Designing an antibody against a DUF551 domain-containing protein

An isoleucine on a short loop, surrounded by acidic residues, marks this site on the DUF551 domain-containing protein of Enterobacteriaceae. The binder is an antibody Fv, numbered sequentially along each chain. All structures and effects on binding here come from computation, not experiment.

Target sequence: MLAAAPQSPGSEPATVPGKWIPVSERMPEDRTQVILWDAEIGEVTSGHYSHKTHTFYHCGDAIENEITHWMAPPAAPQEVKSES

Starting antibody: VH: EVQLVESGAEVKKPGASVKVSCKASGYTFTFYAIHWVRQAPGQRLEWMGWITFLFGETKYSQKFQDRVTITRDTSASTAYMELSSLRSEDTAIYYCARKLGYSEYSSSRSRRIVLAYWGQGTLVTVSS VL: QSALTQPASVSGSPGQSITISCTGTSSDVGNYDHVSWFQQHPGKAPKLMLYDVSKRPSGVSSRFSGSKSGNTASLTISGLQAEDEADYYCSSSVRGTGSVFGGGTKLTVL

The two are predicted to dock like this:
Amino acid sequence: MLAAAPQSPGSEPATVPGKWIPVSERMPEDRTQVILWDAEIGEVTSGHYSHKTHTFYHCGDAIENEITHWMAPPAAPQEVKSES
Amino acid sequence: EVQLVESGAEVKKPGASVKVSCKASGYTFTFYAIHWVRQAPGQRLEWMGWITFLFGETKYSQKFQDRVTITRDTSASTAYMELSSLRSEDTAIYYCARKLGYSEYSSSRSRRIVLAYWGQGTLVTVSS
Amino acid sequence: QSALTQPASVSGSPGQSITISCTGTSSDVGNYDHVSWFQQHPGKAPKLMLYDVSKRPSGVSSRFSGSKSGNTASLTISGLQAEDEADYYCSSSVRGTGSVFGGGTKLTVL
Repeated sequence: MLAAAPQSPGSEPATVPGKWIPVSERMPEDRTQVILWDAEIGEVTSGHYSHKTHTFYHCGDAIENEITHWMAPPAAPQEVKSES
Repeated sequence: EVQLVESGAEVKKPGASVKVSCKASGYTFTFYAIHWVRQAPGQRLEWMGWITFLFGETKYSQKFQDRVTITRDTSASTAYMELSSLRSEDTAIYYCARKLGYSEYSSSRSRRIVLAYWGQGTLVTVSS
Repeated sequence: QSALTQPASVSGSPGQSITISCTGTSSDVGNYDHVSWFQQHPGKAPKLMLYDVSKRPSGVSSRFSGSKSGNTASLTISGLQAEDEADYYCSSSVRGTGSVFGGGTKLTVL
């Protein structure tokens, strides 16, 4: 009998982070919303890549910092918990 | 709210080591690095180094790189700074800090490290 | 190592405006807009007052403003109040992975 919190192993497959993909391996699909690692400031953020401008964007603003990795967002149809 | 809570004050002898902890709450711990900054009495703030939690990368200032080790325990949402071979000039308050997050920047295209959230500081006294 | 230069102290009377300077080089101040300002009361951690030269984080009074000319950034505090009495530090984060801080300025409100 397990009294463990239900938010743990079996109930969170969609909240387990996906695979981080190095930008040196491949870029995300054009203008597709993805999770980004900004290596210059050590932060996880969100945005997209433009194959036309060869640039990552966050909320319409070009990201001038080095993005080294990206990850597809959690699998649909699961809602992503926002904000910290 | 973002909070960083540091361990209590320490008194050490020269040659010993000290390990200060910094427990974070109010945000996703693995999304942000933790920085360590110290302030000796009457002196300026000195950046010592950082650890990113997602990939475990550390970077240290050249002044401290031979004596500082920054580590983390992701399951406890805690970062640690260990300074070895202590000298009397290492007497200082040691702060942990976290940067301003992407969503907190006001209409900015450039994002540099802006240390917005600070622990309460840990006094380390090194005396013979 | 290189450091940002601030006056050791400044003073003003309640209601006045004062300015604290922070002088660096082209490589940390002049060519980049990444200067921050911190307020530190005795026994307290630094509090971020300005970033990116002139931007205020949420909750910081509009009495605090910033500017930059050449290699010198400036913090201006208008309408001085007794609670503004503190140490003020500038910093720049364009030099690699760390922050470089100024030596601090003691503000006295008379």

Antibody residues are labelled heavy-chain or light-chain, and mutations are always in the antibody.

Trial 1 makes heavy-chain Tyr27Asp, Tyr102Glu and Arg111Lys. In CDR-H3, Tyr102 hydrogen-bonds to target Asp38 and Glu43 and lies against Ile41, Thr45 and His58. The heavy-chain Arg111 backbone bonds to target Asn65, while heavy-chain Tyr27 has no lasting contact. The binder is predicted to show a large loss in affinity relative to the start. No reliable pose emerges, perhaps because a carboxylate replaces a ring lying between two target acids.

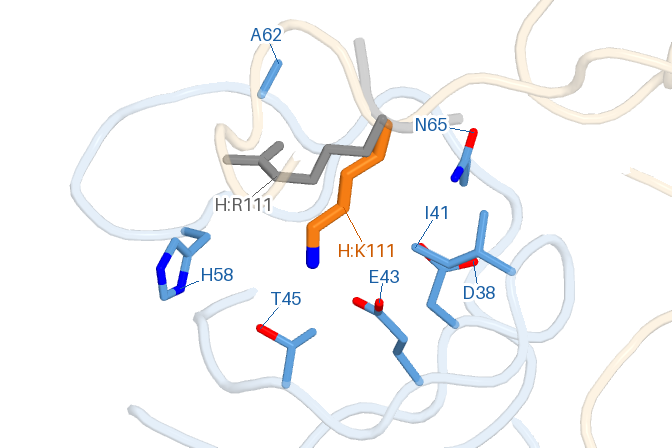
Heavy-chain Arg111Lys, with the old side chain gray, the new one orange, and target residues including Ala62 and Asn65 blue. These views use one predicted model apiece and draw its polar contacts as dashes; a bond that most other predictions lack is treated as absent in the text.

Trial 2 combines heavy-chain Gly26Gln, Tyr32Asn, Ser110Asn and Arg111Leu. Tyr32 in CDR-H1 rests on and hydrogen-bonds to target Glu43. Heavy-chain Ser110 grazes target Glu64, and heavy-chain Gly26 has no partner. Predicted binding is worse than that of the start. The pose changes, with the new Asn32 only brushing target Ala39, Glu40 and Ile41 and the other new residues unengaged. Asparagine may be too short to replace the tyrosine.

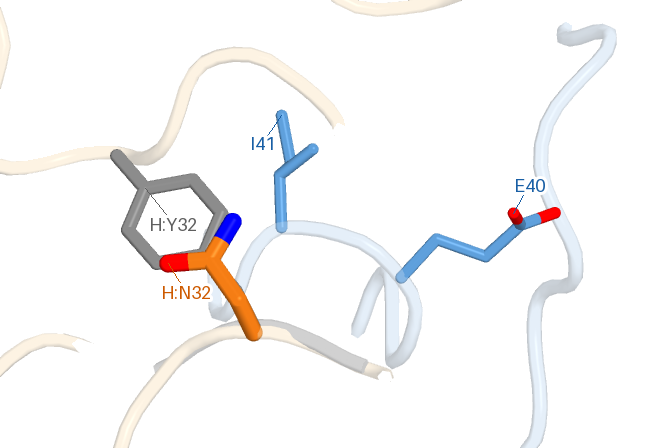
Heavy-chain Tyr32Asn near target Glu40 and Ile41, with the old binder overlaid on the new pose.

Trial 3 tries heavy-chain Tyr27Phe, Tyr32Asp and Ser108Gly, changing the partner of target Glu43 and a serine that skims target Asp61. Computed affinity goes down sharply. The complex cannot be placed with confidence, though repulsion between the new aspartate and target Glu43 is a reasonable guess.

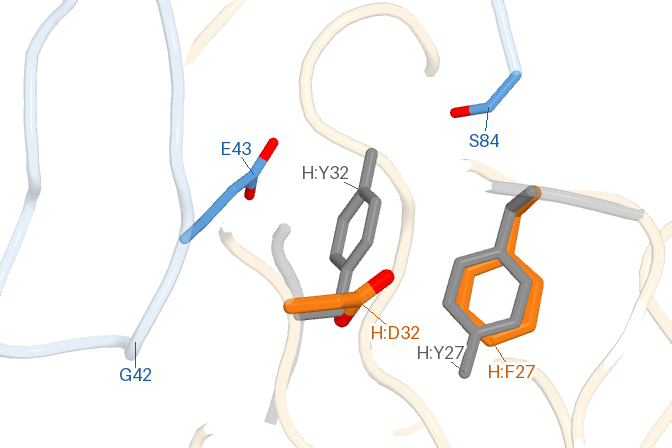
Heavy-chain Tyr32Asp and Tyr27Phe, overlaid on the earlier pose, with target Gly42, Glu43 and Ser84.

Trial 4 makes heavy-chain Phe31Tyr, Trp50Phe and Tyr102Gln. Phe31 pairs backbones with target Val44, and Trp50 in CDR-H2 covers target Ile41 and Gly42. The modelled interface is plausibly much less stable. No dependable pose results, and lost aromatic surface at heavy-chain positions 50 and 102 may be why.

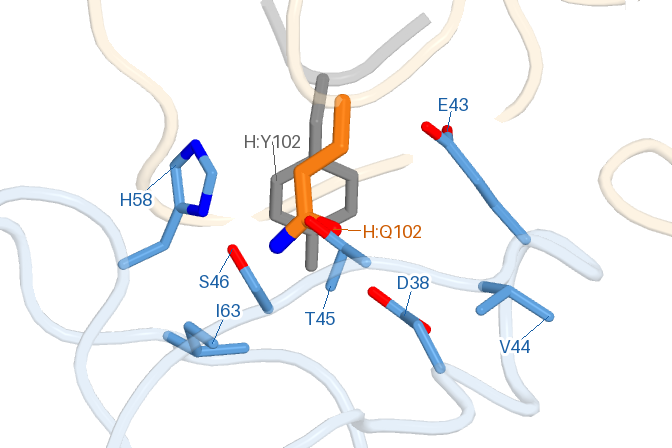
Heavy-chain Tyr102Gln, overlaid on the earlier pose, with target Asp38, Glu43, Thr45 and His58.

Trial 5 combines heavy-chain Phe29Ser, Thr52Ser and Leu54Tyr with light-chain Tyr32Ser. In CDR-H2, Thr52 touches target Trp37, and Leu54 touches target Trp20 and Trp37. The other two have no lasting contact. The binder is predicted to show a gain in affinity over the start, and all four mutations are carried forward.

The pose shifts. Heavy-chain Ser52 hydrogen-bonds to the target Ala39 backbone, and heavy-chain Tyr54 lies against target Trp37. Heavy-chain Ala33 switches its backbone bond from target Gly42 to Ile41, while heavy-chain Phe31 leaves target Val44. A smaller hydroxyl residue and an added ring may seat CDR-H2 better, but no mutation is tested alone.

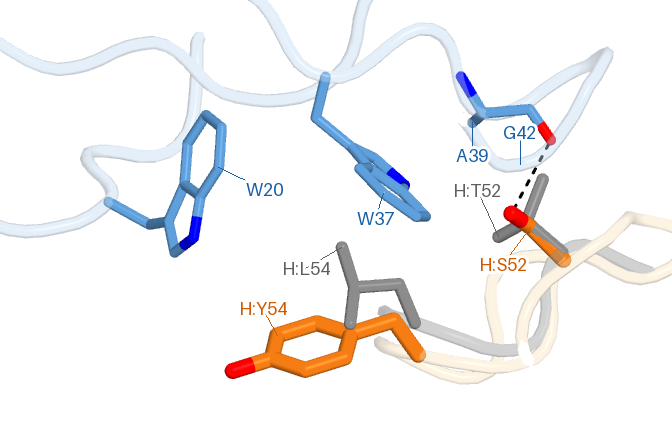
Heavy-chain Leu54Tyr and Thr52Ser near target Trp20, Trp37 and Ala39, with the old binder overlaid on the new pose.

Trial 6 makes heavy-chain Trp50Arg, Glu57His, Gly101Asn and Arg111Thr. The tryptophan now covers target Ala39, Glu40 and Glu66, and the glycine grazes target Ile41 and Glu43. The glutamate hydrogen-bonds to target Trp37 and Thr68, and the arginine to target Thr45 and His58. Predicted binding is far worse than that of the best design so far. The pose is uncertain, possibly because several anchors disappear together.

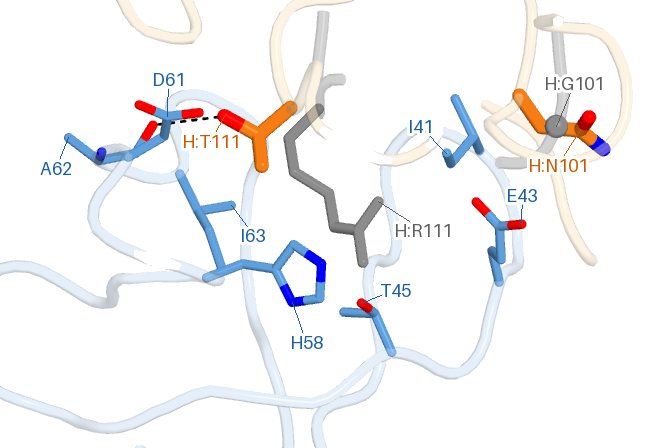
Heavy-chain Arg111Thr and Gly101Asn with target Ile41, Glu43, Thr45 and His58.

Trial 7 tries heavy-chain Phe31Asp, Ser52Ile, Lys99Phe and Ile113Val. The lysine forms a salt bridge with target Glu40, the isoleucine leans on target Glu64 and Asn65, and the serine bonds to target Ala39. The phenylalanine makes only glancing contact. Computed affinity goes down steeply, with no trustworthy pose. Removing a positive charge while adding a negative one probably suits this acidic surface poorly.

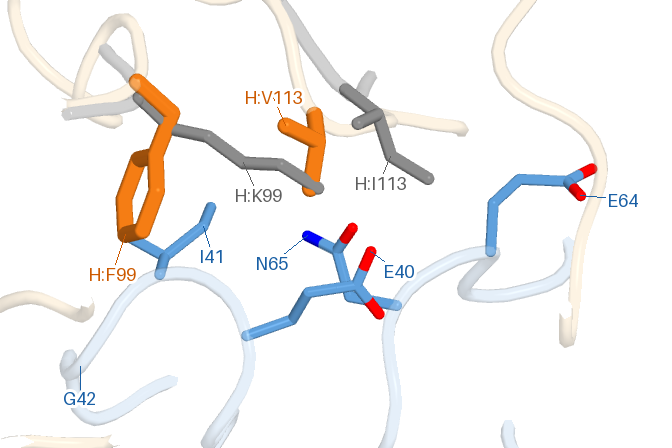
Heavy-chain Lys99Phe and Ile113Val, overlaid on the earlier pose, with target Glu40, Ile41, Glu64 and Asn65.

Trial 8 makes heavy-chain Tyr54His, Glu57Asn, Tyr102Val and Ile113Leu, at positions whose target partners include Trp37, Thr68, Asp38 and Glu64, respectively. The modelled interface is plausibly far less stable. Its geometry is unresolved, but valine offers neither the reach nor the hydroxyl of tyrosine, which may contribute.

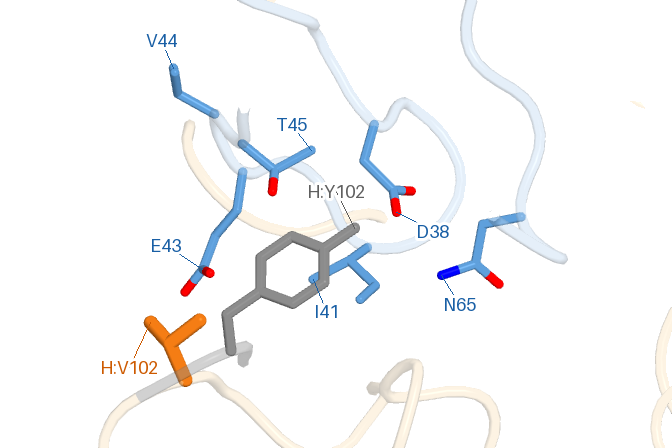
Heavy-chain Tyr102Val, overlaid on the earlier pose, with target Asp38, Ile41, Glu43 and Thr45.

Trial 9 combines heavy-chain Tyr32Glu, Trp50Asp and Tyr102Ser with light-chain Thr97Val. The three rings line the target stretch from Asp38 to Glu43, while the threonine is unengaged. The binder is expected to show a large loss in affinity relative to the best design so far. No clear pose emerges, and lost packing and charge repulsion are both likely causes.

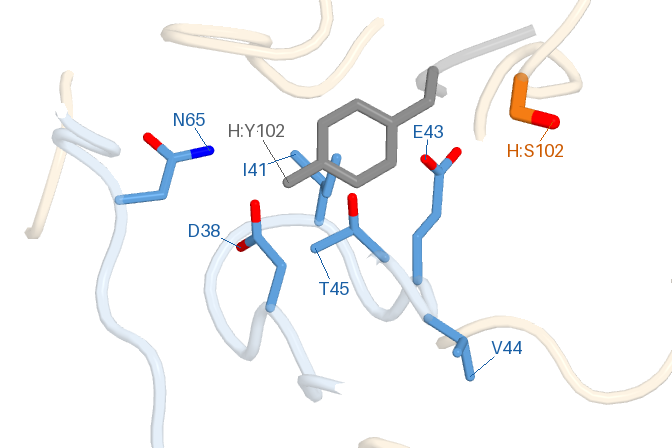
Heavy-chain Tyr102Ser with target Asp38, Ile41, Glu43 and Thr45.

Trial 10 makes heavy-chain His35Asn, Glu57Asp and Arg109Ser, plus light-chain Gly96Asn. The histidine hydrogen-bonds to the target Glu40 backbone, and the glutamate to target Trp37 and Thr68. The arginine forms a salt bridge with target Asp61, and the glycine has no partner. Predicted binding is worse than that of the best design so far. All those polar links vanish, and among the new residues only heavy-chain Asp57 keeps a contact, against target Thr68. Aspartate keeps the charge but may be too short for the hydrogen bonds.

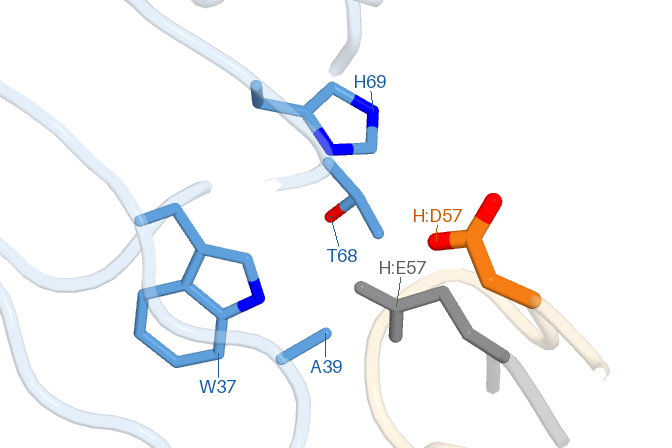
Heavy-chain Glu57Asp with target Trp37, Ala39, Thr68 and His69.

Trial 11 tries heavy-chain Phe55Gly, Tyr102Asp and Arg109Asp with light-chain Thr97Gln. The phenylalanine sits against target Trp20, Trp37 and His69, while the tyrosine and arginine engage target Asp38 and Asp61. Computed affinity goes down greatly, and the antibody cannot be reliably placed. Glycine presumably leaves the aromatic patch uncovered, and both aspartates would face like charges.

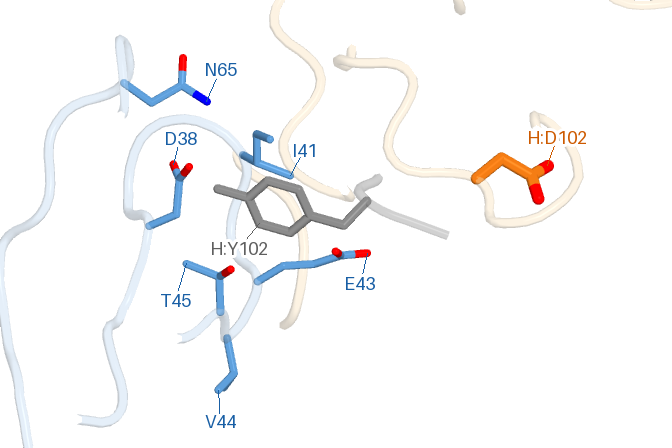
Heavy-chain Tyr102Asp, overlaid on the earlier pose, with target Asp38, Ile41 and Glu43.

Trial 12 makes heavy-chain Phe31Lys, Glu57Ser, Ser103Asn and Val114Pro. Only the glutamate is firmly engaged, with target Trp37 and Thr68. The modelled interface is plausibly much less stable. Without a credible pose the cause stays open, though serine may fall short of those partners and proline may distort CDR-H3.

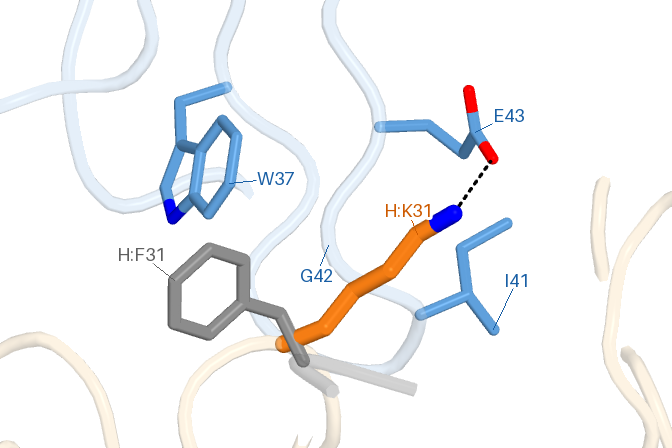
Heavy-chain Phe31Lys with target Trp37, Ile41, Gly42 and Glu43.

Trial 13 makes heavy-chain Trp50Arg, Ser52Leu and Glu57Gln, where CDR-H2 meets target Trp37, Ala39, Glu40, Glu66 and Thr68. The binder is predicted to show a large loss in affinity against the best design so far. The arginine forms a salt bridge with target Glu66, and the leucine contacts target Ala39, Glu40 and Glu66, but the glutamine only skims target Thr68. The old side chains' hydrogen bonds are gone, and heavy-chain Ala33 moves its backbone bond from target Ile41 to Glu40. The new contacts apparently cannot repay these losses.

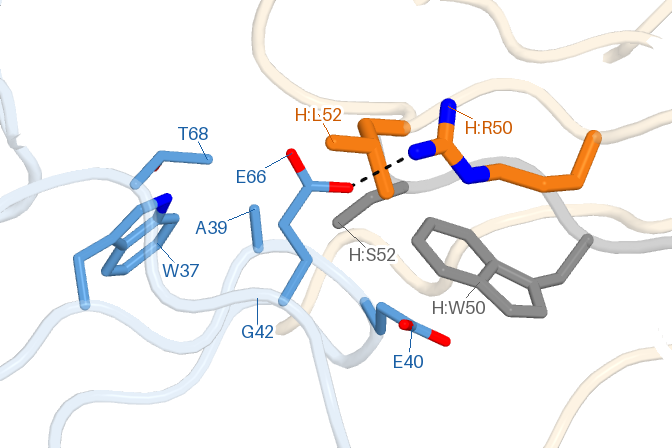
Heavy-chain Ser52Leu and Trp50Arg with target Ala39, Glu40 and Glu66.

Trial 14 tries heavy-chain Phe31Asp, Tyr32His and Glu57Val. The tyrosine lies against target Ile41 and bonds to Glu43, the phenylalanine brushes the same loop, and the glutamate holds target Trp37 and Thr68. Predicted binding is far worse than that of the best design so far. No pose is dependable, but valine's inability to form side-chain hydrogen bonds and the acid near the target loop may both matter.

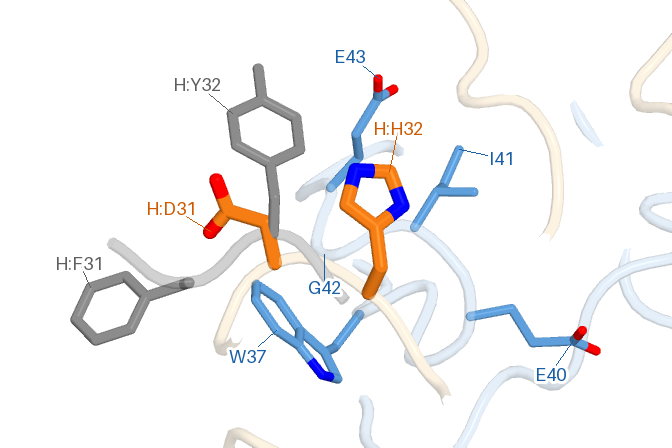
Heavy-chain Phe31Asp and Tyr32His with target Trp37, Ile41 and Glu43.

Trial 15 makes heavy-chain His35Asn, Ser103Asn and Ile113Arg. The histidine bonds to the target Glu40 backbone, the serine grazes target Glu43, and the isoleucine rests on target Glu64 and Asn65. Computed affinity goes up, and all three mutations are carried forward.

Heavy-chain Arg113 forms a salt bridge with target Glu40 and hydrogen-bonds to target Asn65 and the Glu64 backbone. Neither new asparagine has a lasting contact, and heavy-chain Lys99 gives up its bond to target Asn65. A long, positive side chain suits this polar, acidic patch, so the arginine is the likeliest contributor, although it is not tested alone.

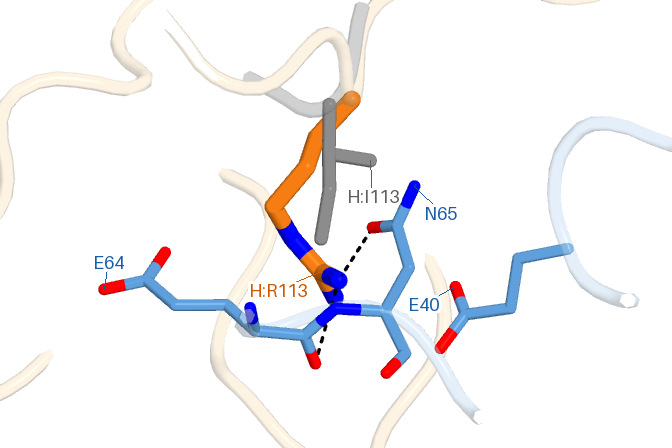
Heavy-chain Ile113Arg with target Glu40, Glu64 and Asn65.

Trial 16 combines heavy-chain Ala33Gly, Phe55Met, Lys59Tyr and Arg111Ser. The alanine pairs backbones with target Ile41, and the phenylalanine covers the aromatic patch. The lysine forms a salt bridge with target Glu66, and the arginine now bonds to the backbones of target His58 and Asp61. The modelled interface is plausibly far less stable. No reliable pose remains, perhaps because ring packing and two positive charges go at once.

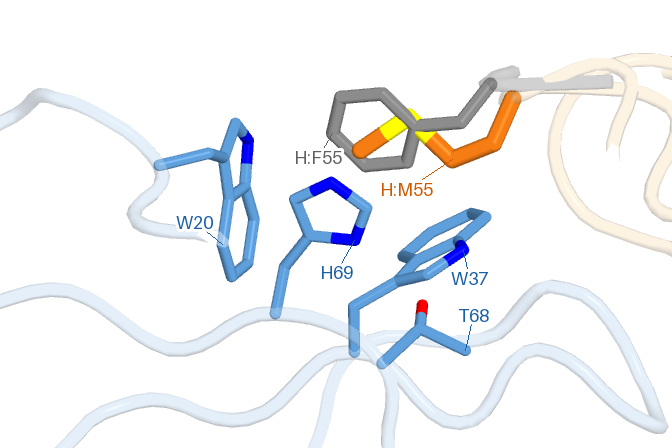
Heavy-chain Phe55Met with target Trp20, Trp37, Thr68 and His69.

The best design overall is that of trial 15, predicted to bind far better than the start. It carries heavy-chain Phe29Ser, His35Asn, Thr52Ser, Leu54Tyr, Ser103Asn and Ile113Arg, plus light-chain Tyr32Ser, and its interface is modelled with confidence.

Final antibody: VH: EVQLVESGAEVKKPGASVKVSCKASGYTSTFYAINWVRQAPGQRLEWMGWISFYFGETKYSQKFQDRVTITRDTSASTAYMELSSLRSEDTAIYYCARKLGYNEYSSSRSRRRVLAYWGQGTLVTVSS VL: QSALTQPASVSGSPGQSITISCTGTSSDVGNSDHVSWFQQHPGKAPKLMLYDVSKRPSGVSSRFSGSKSGNTASLTISGLQAEDEADYYCSSSVRGTGSVFGGGTKLTVL

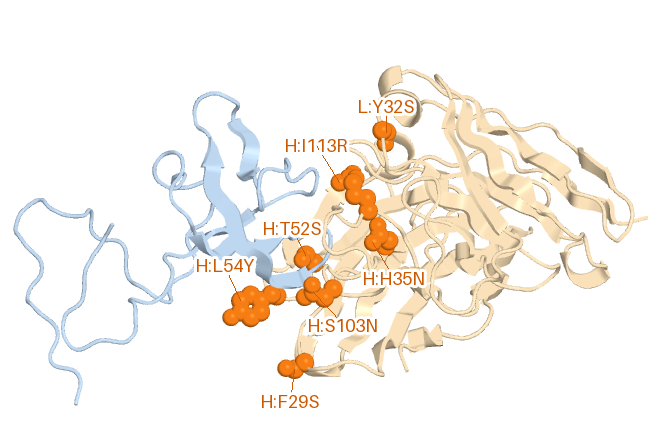
The final complex, with the target pale blue, the binder pale orange, and side chains that differ from the start as orange spheres.

The predictions favor a binder that surrounds the target's Ile41 loop with aromatic rings: heavy-chain Tyr32 and Tyr102, hydrogen-bonded to target Glu43 and Asp38, and heavy-chain Trp50. Heavy-chain Ala33 adds a backbone bond, and a small serine suits heavy-chain position 52. The patch around target Trp37 takes rings at heavy-chain positions 54 and 55 and a glutamate at 57. Toward target Glu40 and the acidic stretch from Asp61 to Glu66, the favored side chains are long and positive, as in heavy-chain Lys59, Lys99, Arg111 and Arg113.

The predictions disfavor shrinking those rings, adding acids opposite the target's own, replacing heavy-chain Glu57, or putting a bulky hydrophobe at heavy-chain position 52. Every trial changes several residues, so each preference is an inference, best supported where losses recur, at heavy-chain positions 32, 50, 57, 102 and 111.